# Nanobody mutations against DNA-directed RNA polymerase subunit H

Target, DNA-directed RNA polymerase subunit H: MHVLQPKHVKLKEDEAVKLLEKYNIIKEQLPRIKTSDPAIADLGIKKGDVIKILRKDEAGSEKEYFRVIV

Starting nanobody, numbered sequentially along the chain: QVQLVESGGGLVRPGGSLRLSCAASGSISGMRYVGWYRQAPGKQRELVARISRGDKLEYADSVKGRFTISRDNAKNAVYLQMNSLKPEDTAVYYCNALQLTYDFILYWGQGTQVTVSS

Modelled complex:
């Protein structure tokens, strides 16, 4: 049932640090998402948190989107 | 959006060679990274090789000198030439691309099995 719906997951601080190091990027390079966005508005998030959005297609390929809270 | 599809996996004897191909449904020329990861049963997915935009290549230590990554931007394809294969190279190999332009998106293919066995 969740195959076609994106999942929003807040990364733990250490997970966010590891992500940035793995791809040689800094938080400033992540697209931003506002705390008022309905998809994440009630998740207990704060500025600077990194959100992962997971989408799988019907062929089994997957995409991971990352955003930083502002 | 880009879809990645791997091919070229199979069964090969130790010391043999395989060439993996990854076909992208769209342009990969602007990707921050394109590359290959692998995952053996019970292990974490690990980097095998990747190409940054420009000419910087990275290889896992375990494959240096045996594997060669390349890409053909006109064909939207990424390749992994695997020589001198060892049983330890047995894994599902995943094509991967990182888009970092207007969005941060990691694309993963569904994987192709490589089995190195006598």

Nothing was measured in the lab; every structure and outcome here is a computed prediction.

## CDR1 and the CDR3 backbone pairing

The first trial, Y33V+I105D+L106R, gave much weaker computed binding than its parent, the starting design. No reliable pose emerged. In CDR1, Tyr33 had contacted target Tyr23 and Asn24. In CDR3, Ile105 had rested on target Lys63 and Tyr65, and Leu106 on target Tyr23 and Phe66. Putting charges into these two packing positions was probably costly.

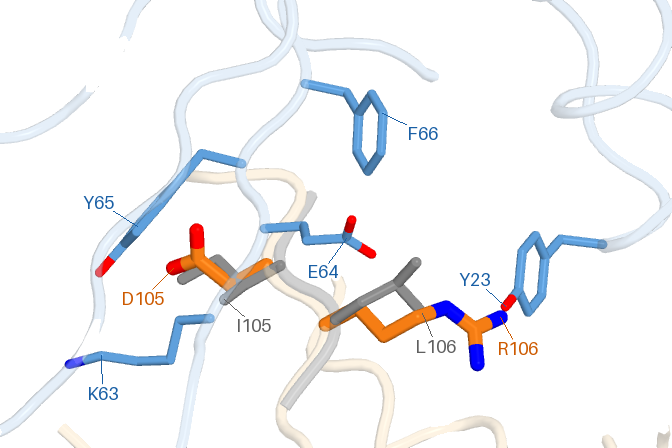
L106R and I105D, laid onto the parent's pose near target Tyr23, Tyr65 and Phe66, with old side chains gray, new ones orange and target residues blue. Throughout, dashed lines are the polar contacts of just the one model drawn; the description keeps to bonds found in a majority of the models.

Carrying R32H+F104G+L106I+Y107L, the binder was predicted to interact far more weakly than the parent, again without a dependable pose. Its Phe104 had packed against target Ile25, Leu30 and Phe66 while pairing backbones with Phe66. Glycine removed that hydrophobic side chain, a likely cause, though the other mutations could have contributed.

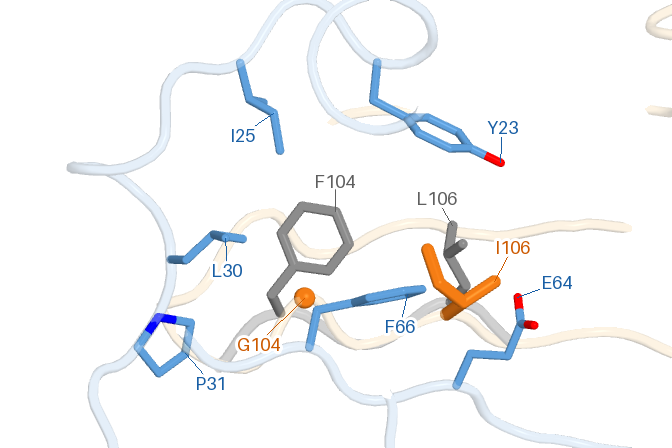
F104G and L106I, laid onto the parent's pose beside target Tyr23, Ile25, Leu30 and Phe66.

The R32K variant bound more strongly than the parent in the prediction and replaced it. In CDR1, Arg32 had only grazed target Tyr23 and Asn24, whereas lysine packed on target Ile25 and hydrogen-bonded to the Asn24 backbone. The slimmer side chain apparently fitted better. In the framework, Gln110 gained contact with target Gly60, and Gln3 lost its bond to target Asp57.

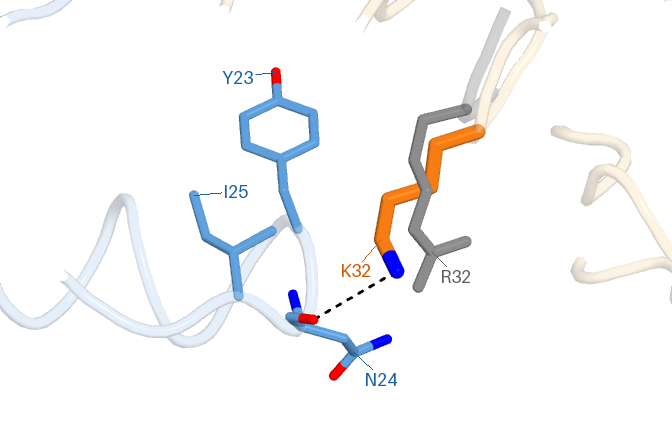
R32K beside target Tyr23, Asn24 and Ile25.

L98F+F104G+I105M+Y107F was predicted to reduce affinity sharply and yielded no trustworthy pose. The binder's Leu98, Ile105 and Tyr107 had lain against target Tyr23, Tyr65 and Lys63, respectively. Their replacements could all still offer nonpolar surface, so losing the Phe104 ring was again the leading suspect.

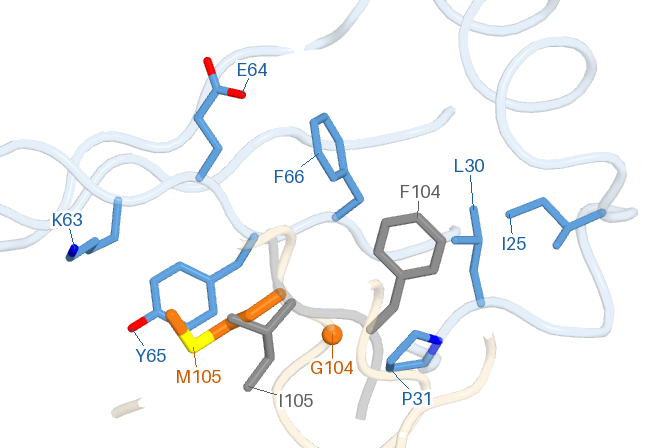
F104G and I105M near target Ile25, Leu30, Tyr65 and Phe66.

## Polar contacts at Arg67, Lys63 and Asn24 of the target

Computed binding for R53K+Y102N+D103E+Y107N was tighter, and this variant became the parent. Glu103 kept the salt bridge that aspartate had made with target Arg67. Asn107 hydrogen-bonded to target Lys63, where tyrosine had only packed, and the binder's Val2 backbone and Ile105 also engaged that lysine. Asn102 brushed target Pro31, while CDR2 position 53 still made no lasting contact. The added hydrogen bonds may explain the gain, but no mutation was isolated.

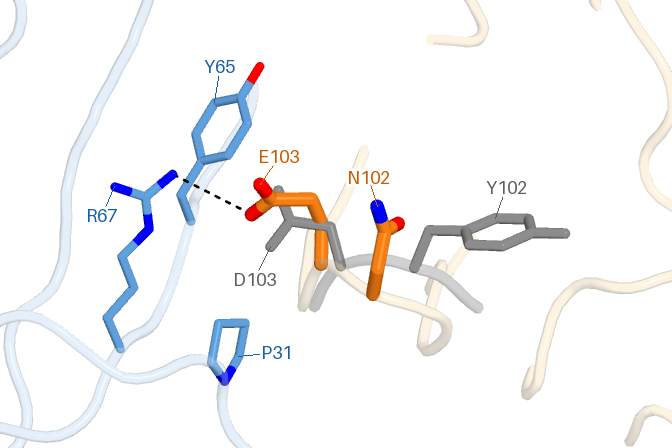
D103E and Y102N near target Pro31, Tyr65 and Arg67.

With Y33F, the binder's modelled interaction was weaker than the parent's. The ring still packed on target Tyr23, but without the hydroxyl the hydrogen bond to target Asn24 disappeared. This single change suggested that both parts of the tyrosine were useful.

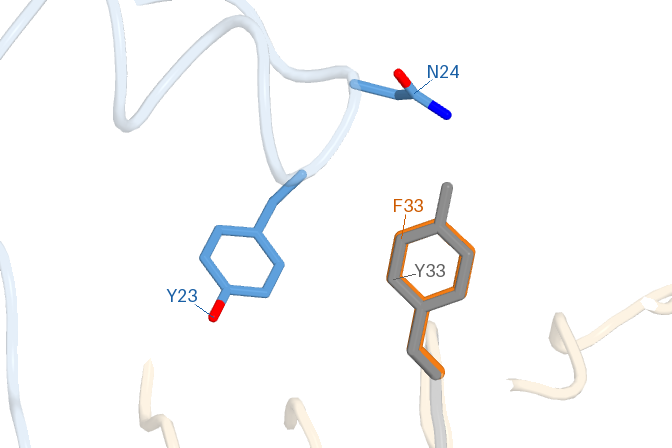
Y33F beside target Tyr23 and Asn24.

The L100F+N102F+E103W+N107I variant was expected to bind far less strongly than the parent. Phe100 packed on target Ile25 and Gln29, which leucine had only skimmed, and Phe102 hardly reached target Pro31. Trp103 lay on target Pro31 and Arg67 in place of the salt bridge, and Ile107 touched target Lys63 without hydrogen bonding. Nonpolar contact seemed a poor substitute for polar partners at these charged target residues.

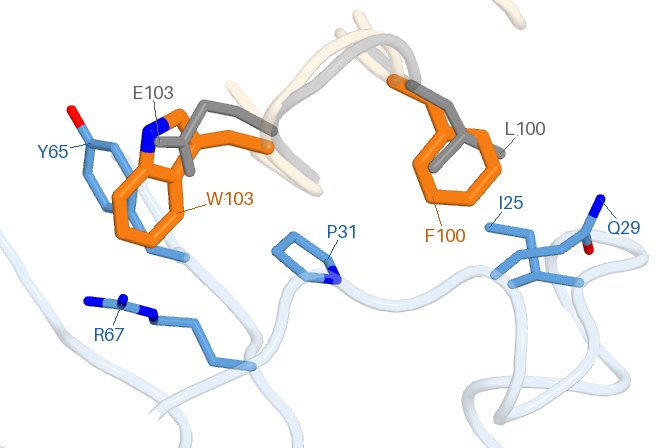
E103W and L100F near target Ile25, Gln29, Pro31 and Arg67.

## The target's hydrophobic patch and its rim

K32H+F104L+L106F was predicted to lower affinity greatly. His32 kept the contact with target Ile25 and bonded to the target's Tyr23 backbone. Leu104 lost target Pro31, while Phe106 added target Leu19 and Glu64 to the packing, and both kept their backbone bonds. These contacts did not account for so large a drop.

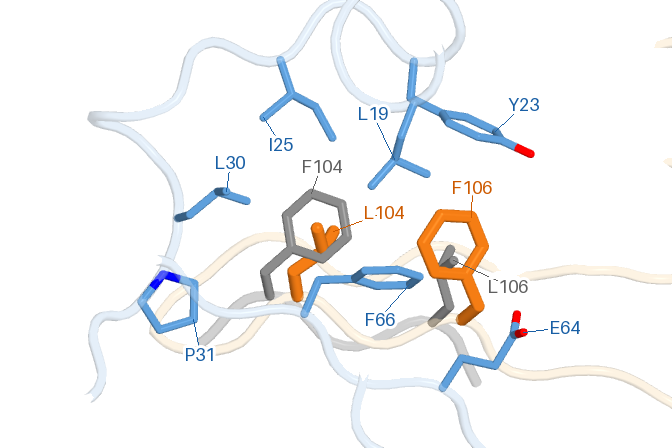
F104L and L106F among target Leu19, Tyr23, Leu30, Pro31 and Phe66.

Calculated binding for K32R+K53R+L100N+N107Y was much weaker. Arg32 traded packing on target Ile25 for bonds to the target backbone at Tyr23 and Asn24, and Asn100 lost leucine's light contact with target Ile25 and Gln29. With Tyr107, neither that position nor binder Val2 hydrogen-bonded to target Lys63. Leaving Ile25 less covered and Lys63 without these partners plausibly added up.

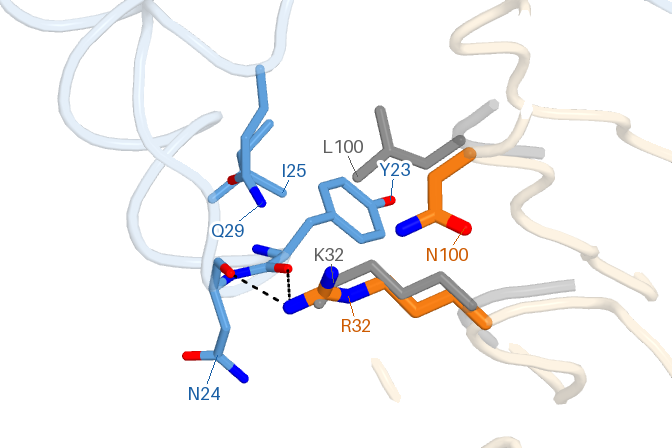
K32R and L100N near target Tyr23, Asn24, Ile25 and Gln29.

Bearing K32R+T101G+F104L+N107Y, the binder formed a weaker predicted interaction than the parent. Arg32 and Tyr107 again gave up the packing on target Ile25 and the bond to target Lys63. Leu104 retained target Leu30 and Phe66 but no longer reached Ile25 or Pro31, suggesting that it covered the patch less well than phenylalanine. Position 101 had no stable contact before or after.

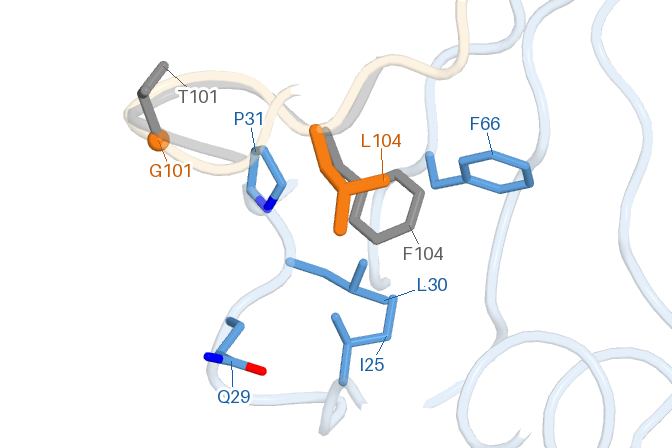
F104L and T101G near target Ile25, Leu30, Pro31 and Phe66.

The L98V+T101G+N102S variant was modelled to bind more strongly and was carried forward as the parent. Val98 still packed on target Tyr23, and Gly101 and Ser102 only brushed target Pro31. Elsewhere, binder Phe104 gained target Leu19 and Tyr23, and binder Leu106 gained target Glu64, although Ile105 left target Lys63. The smaller side chains may together have let CDR3 settle further into the patch.

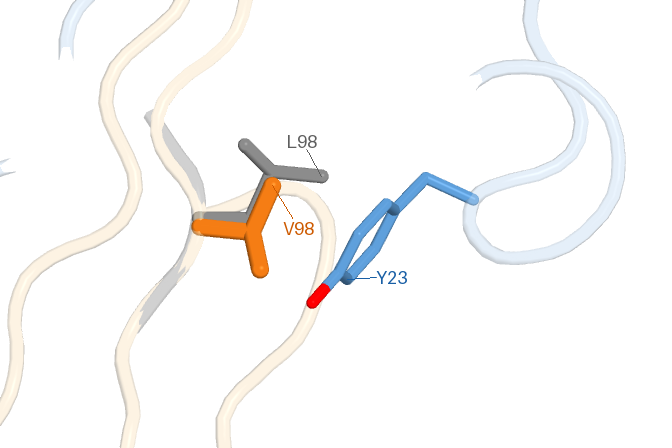
L98V beside target Tyr23.

K32G, compared with the parent, was predicted to reduce affinity. Glycine lost the lysine's packing on target Ile25. The binder's Tyr33 also lost its bond to target Asn24, and Phe104 its contact with target Pro31. New contacts between framework Tyr37 and target Lys22 did not compensate, so Lys32 may have helped to seat its neighbours.

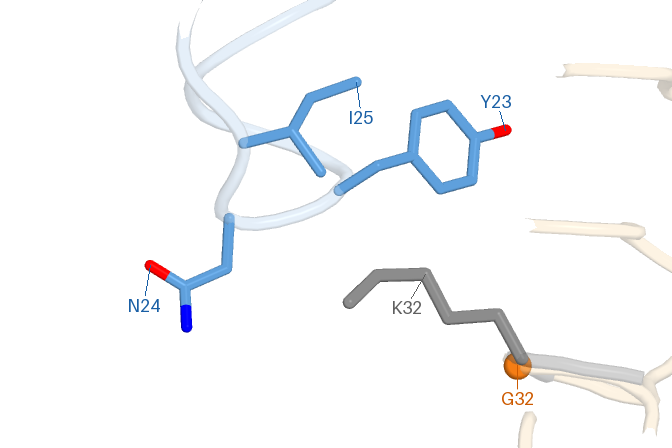
K32G beside target Tyr23, Asn24 and Ile25.

## CDR3 and its surroundings

For F104R, computed binding was far weaker, with no credible pose. In the parent, Phe104 lay among target Leu19, Tyr23, Ile25, Leu30, Pro31 and Phe66. This mutation alone was enough to disrupt the modelled complex, probably because a charged side chain is costly to bury in such a nonpolar site.

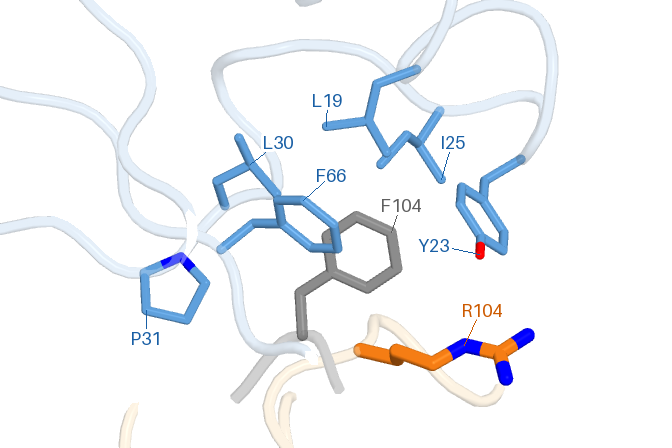
F104R among target Leu19, Tyr23, Ile25, Leu30, Pro31 and Phe66.

Carrying L100E+F104R+I105V, the binder also had a much weaker predicted interaction and no settled pose. Its Leu100 had packed on target Ile25, and its Ile105 on target Tyr65. Since arginine at 104 was disruptive by itself, the trial showed only that the other two mutations did not rescue it.

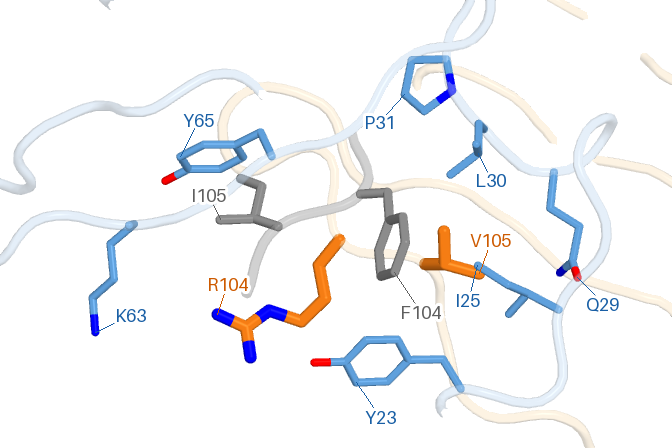
F104R and I105V near target Ile25, Leu30, Pro31 and Tyr65.

The L106N variant bound less strongly than the parent in the model. Asparagine kept the backbone pairing with target Glu64 and added hydrogen bonds to target Tyr23 and Glu64, but lost leucine's packing on target Tyr23 and Phe66. Nonpolar cover of those rings appeared to be worth more than the new bonds.

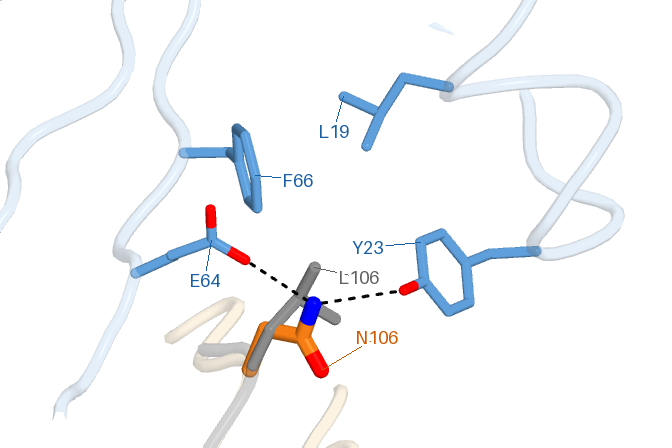
L106N near target Leu19, Tyr23, Glu64 and Phe66.

K32R+K53R+V98L+N107Y, which restored four starting residues, was predicted to lower affinity. Arg32 bonded to the target's Asn24 backbone instead of packing on Ile25, and the hydrogen bonds to target Lys63 disappeared again. Leu98 still touched target Tyr23, but binder Phe104 lost target Leu19 and Tyr23. That fitted the idea that valine at 98 left room for the ring, without proving it.

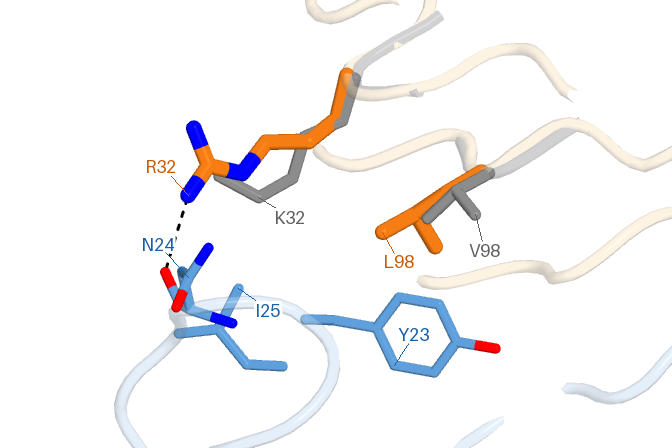
K32R and V98L near target Tyr23, Asn24 and Ile25.

Computed binding for Y33S+R50Q+F104Y+L106Y was much weaker, and no pose could be relied on. Serine removed the binder's ring from target Tyr23, and glutamine replaced CDR2 Arg50, which had bonded to the target's Lys22 backbone. The two tyrosines brought hydroxyls and extra bulk to positions facing the hydrophobic patch. Their separate effects could not be told apart.

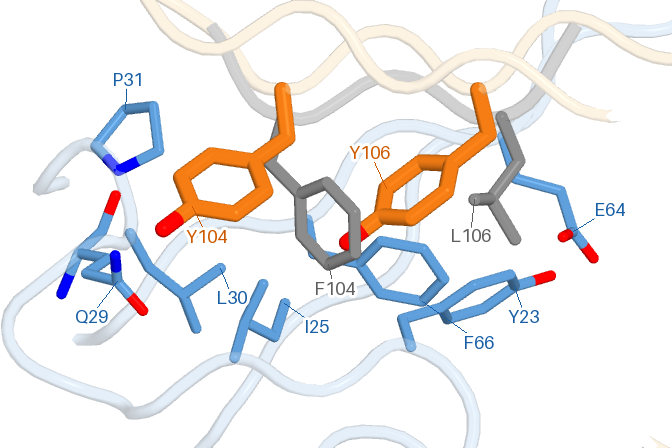
F104Y and L106Y near target Tyr23, Ile25, Leu30, Glu64 and Phe66.

With F104P, the predicted interaction was far weaker than the parent's, and no convincing pose was found. Proline lacks both the aromatic ring and a backbone NH, so it probably compromised the packing in the patch as well as the backbone pairing with target Phe66.

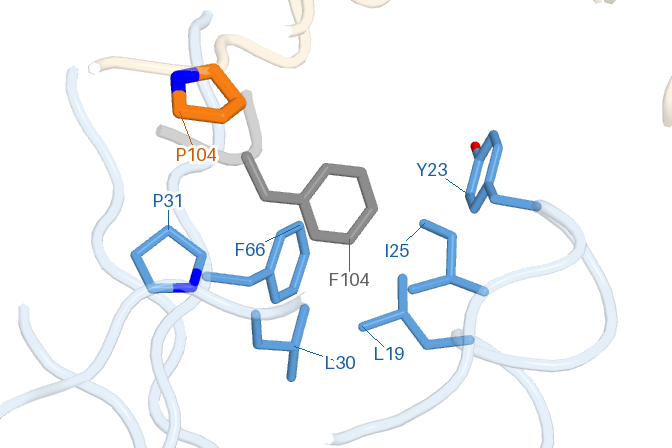
F104P, laid onto the parent's pose among target Leu19, Tyr23, Ile25, Leu30, Pro31 and Phe66.

## The interface as a whole

The best design carried R32K+R53K+L98V+T101G+Y102S+D103E+Y107N. Its interface was confidently modelled, and its predicted binding was far stronger than that of the starting nanobody.

Final sequence: QVQLVESGGGLVRPGGSLRLSCAASGSISGMKYVGWYRQAPGKQRELVARISKGDKLEYADSVKGRFTISRDNAKNAVYLQMNSLKPEDTAVYYCNAVQLGSEFILNWGQGTQVTVSS

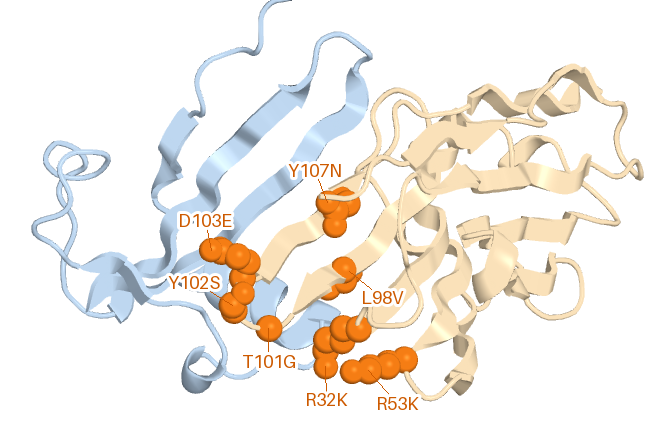
The final complex, with the target pale blue, the binder pale orange and side chains that differ from the start as orange spheres.

The predictions favored a binder whose residues 104, 106 and 108 paired backbones with target Phe66, Glu64 and Glu62. Along that stretch, they favored phenylalanine at 104, filling the target's hydrophobic patch, and leucine at 106, covering target Tyr23 and Phe66. Tyr33 supplied a ring for target Tyr23 and a hydroxyl for target Asn24, while lysine at 32, against target Ile25, outperformed arginine and glycine.

With support only from combined mutations, they also favored an acid at 103 for target Arg67, asparagine at 107 for target Lys63, and smaller residues at 98, 101 and 102. The best design retained nonpolar side chains at 100 and 105, and Arg50 against the target's Lys22 backbone.

The clearest things to avoid were arginine or proline at 104, asparagine at 106, and removal of the Tyr33 hydroxyl or the Lys32 side chain. Every variant that replaced Phe104 was predicted to bind more weakly than its parent.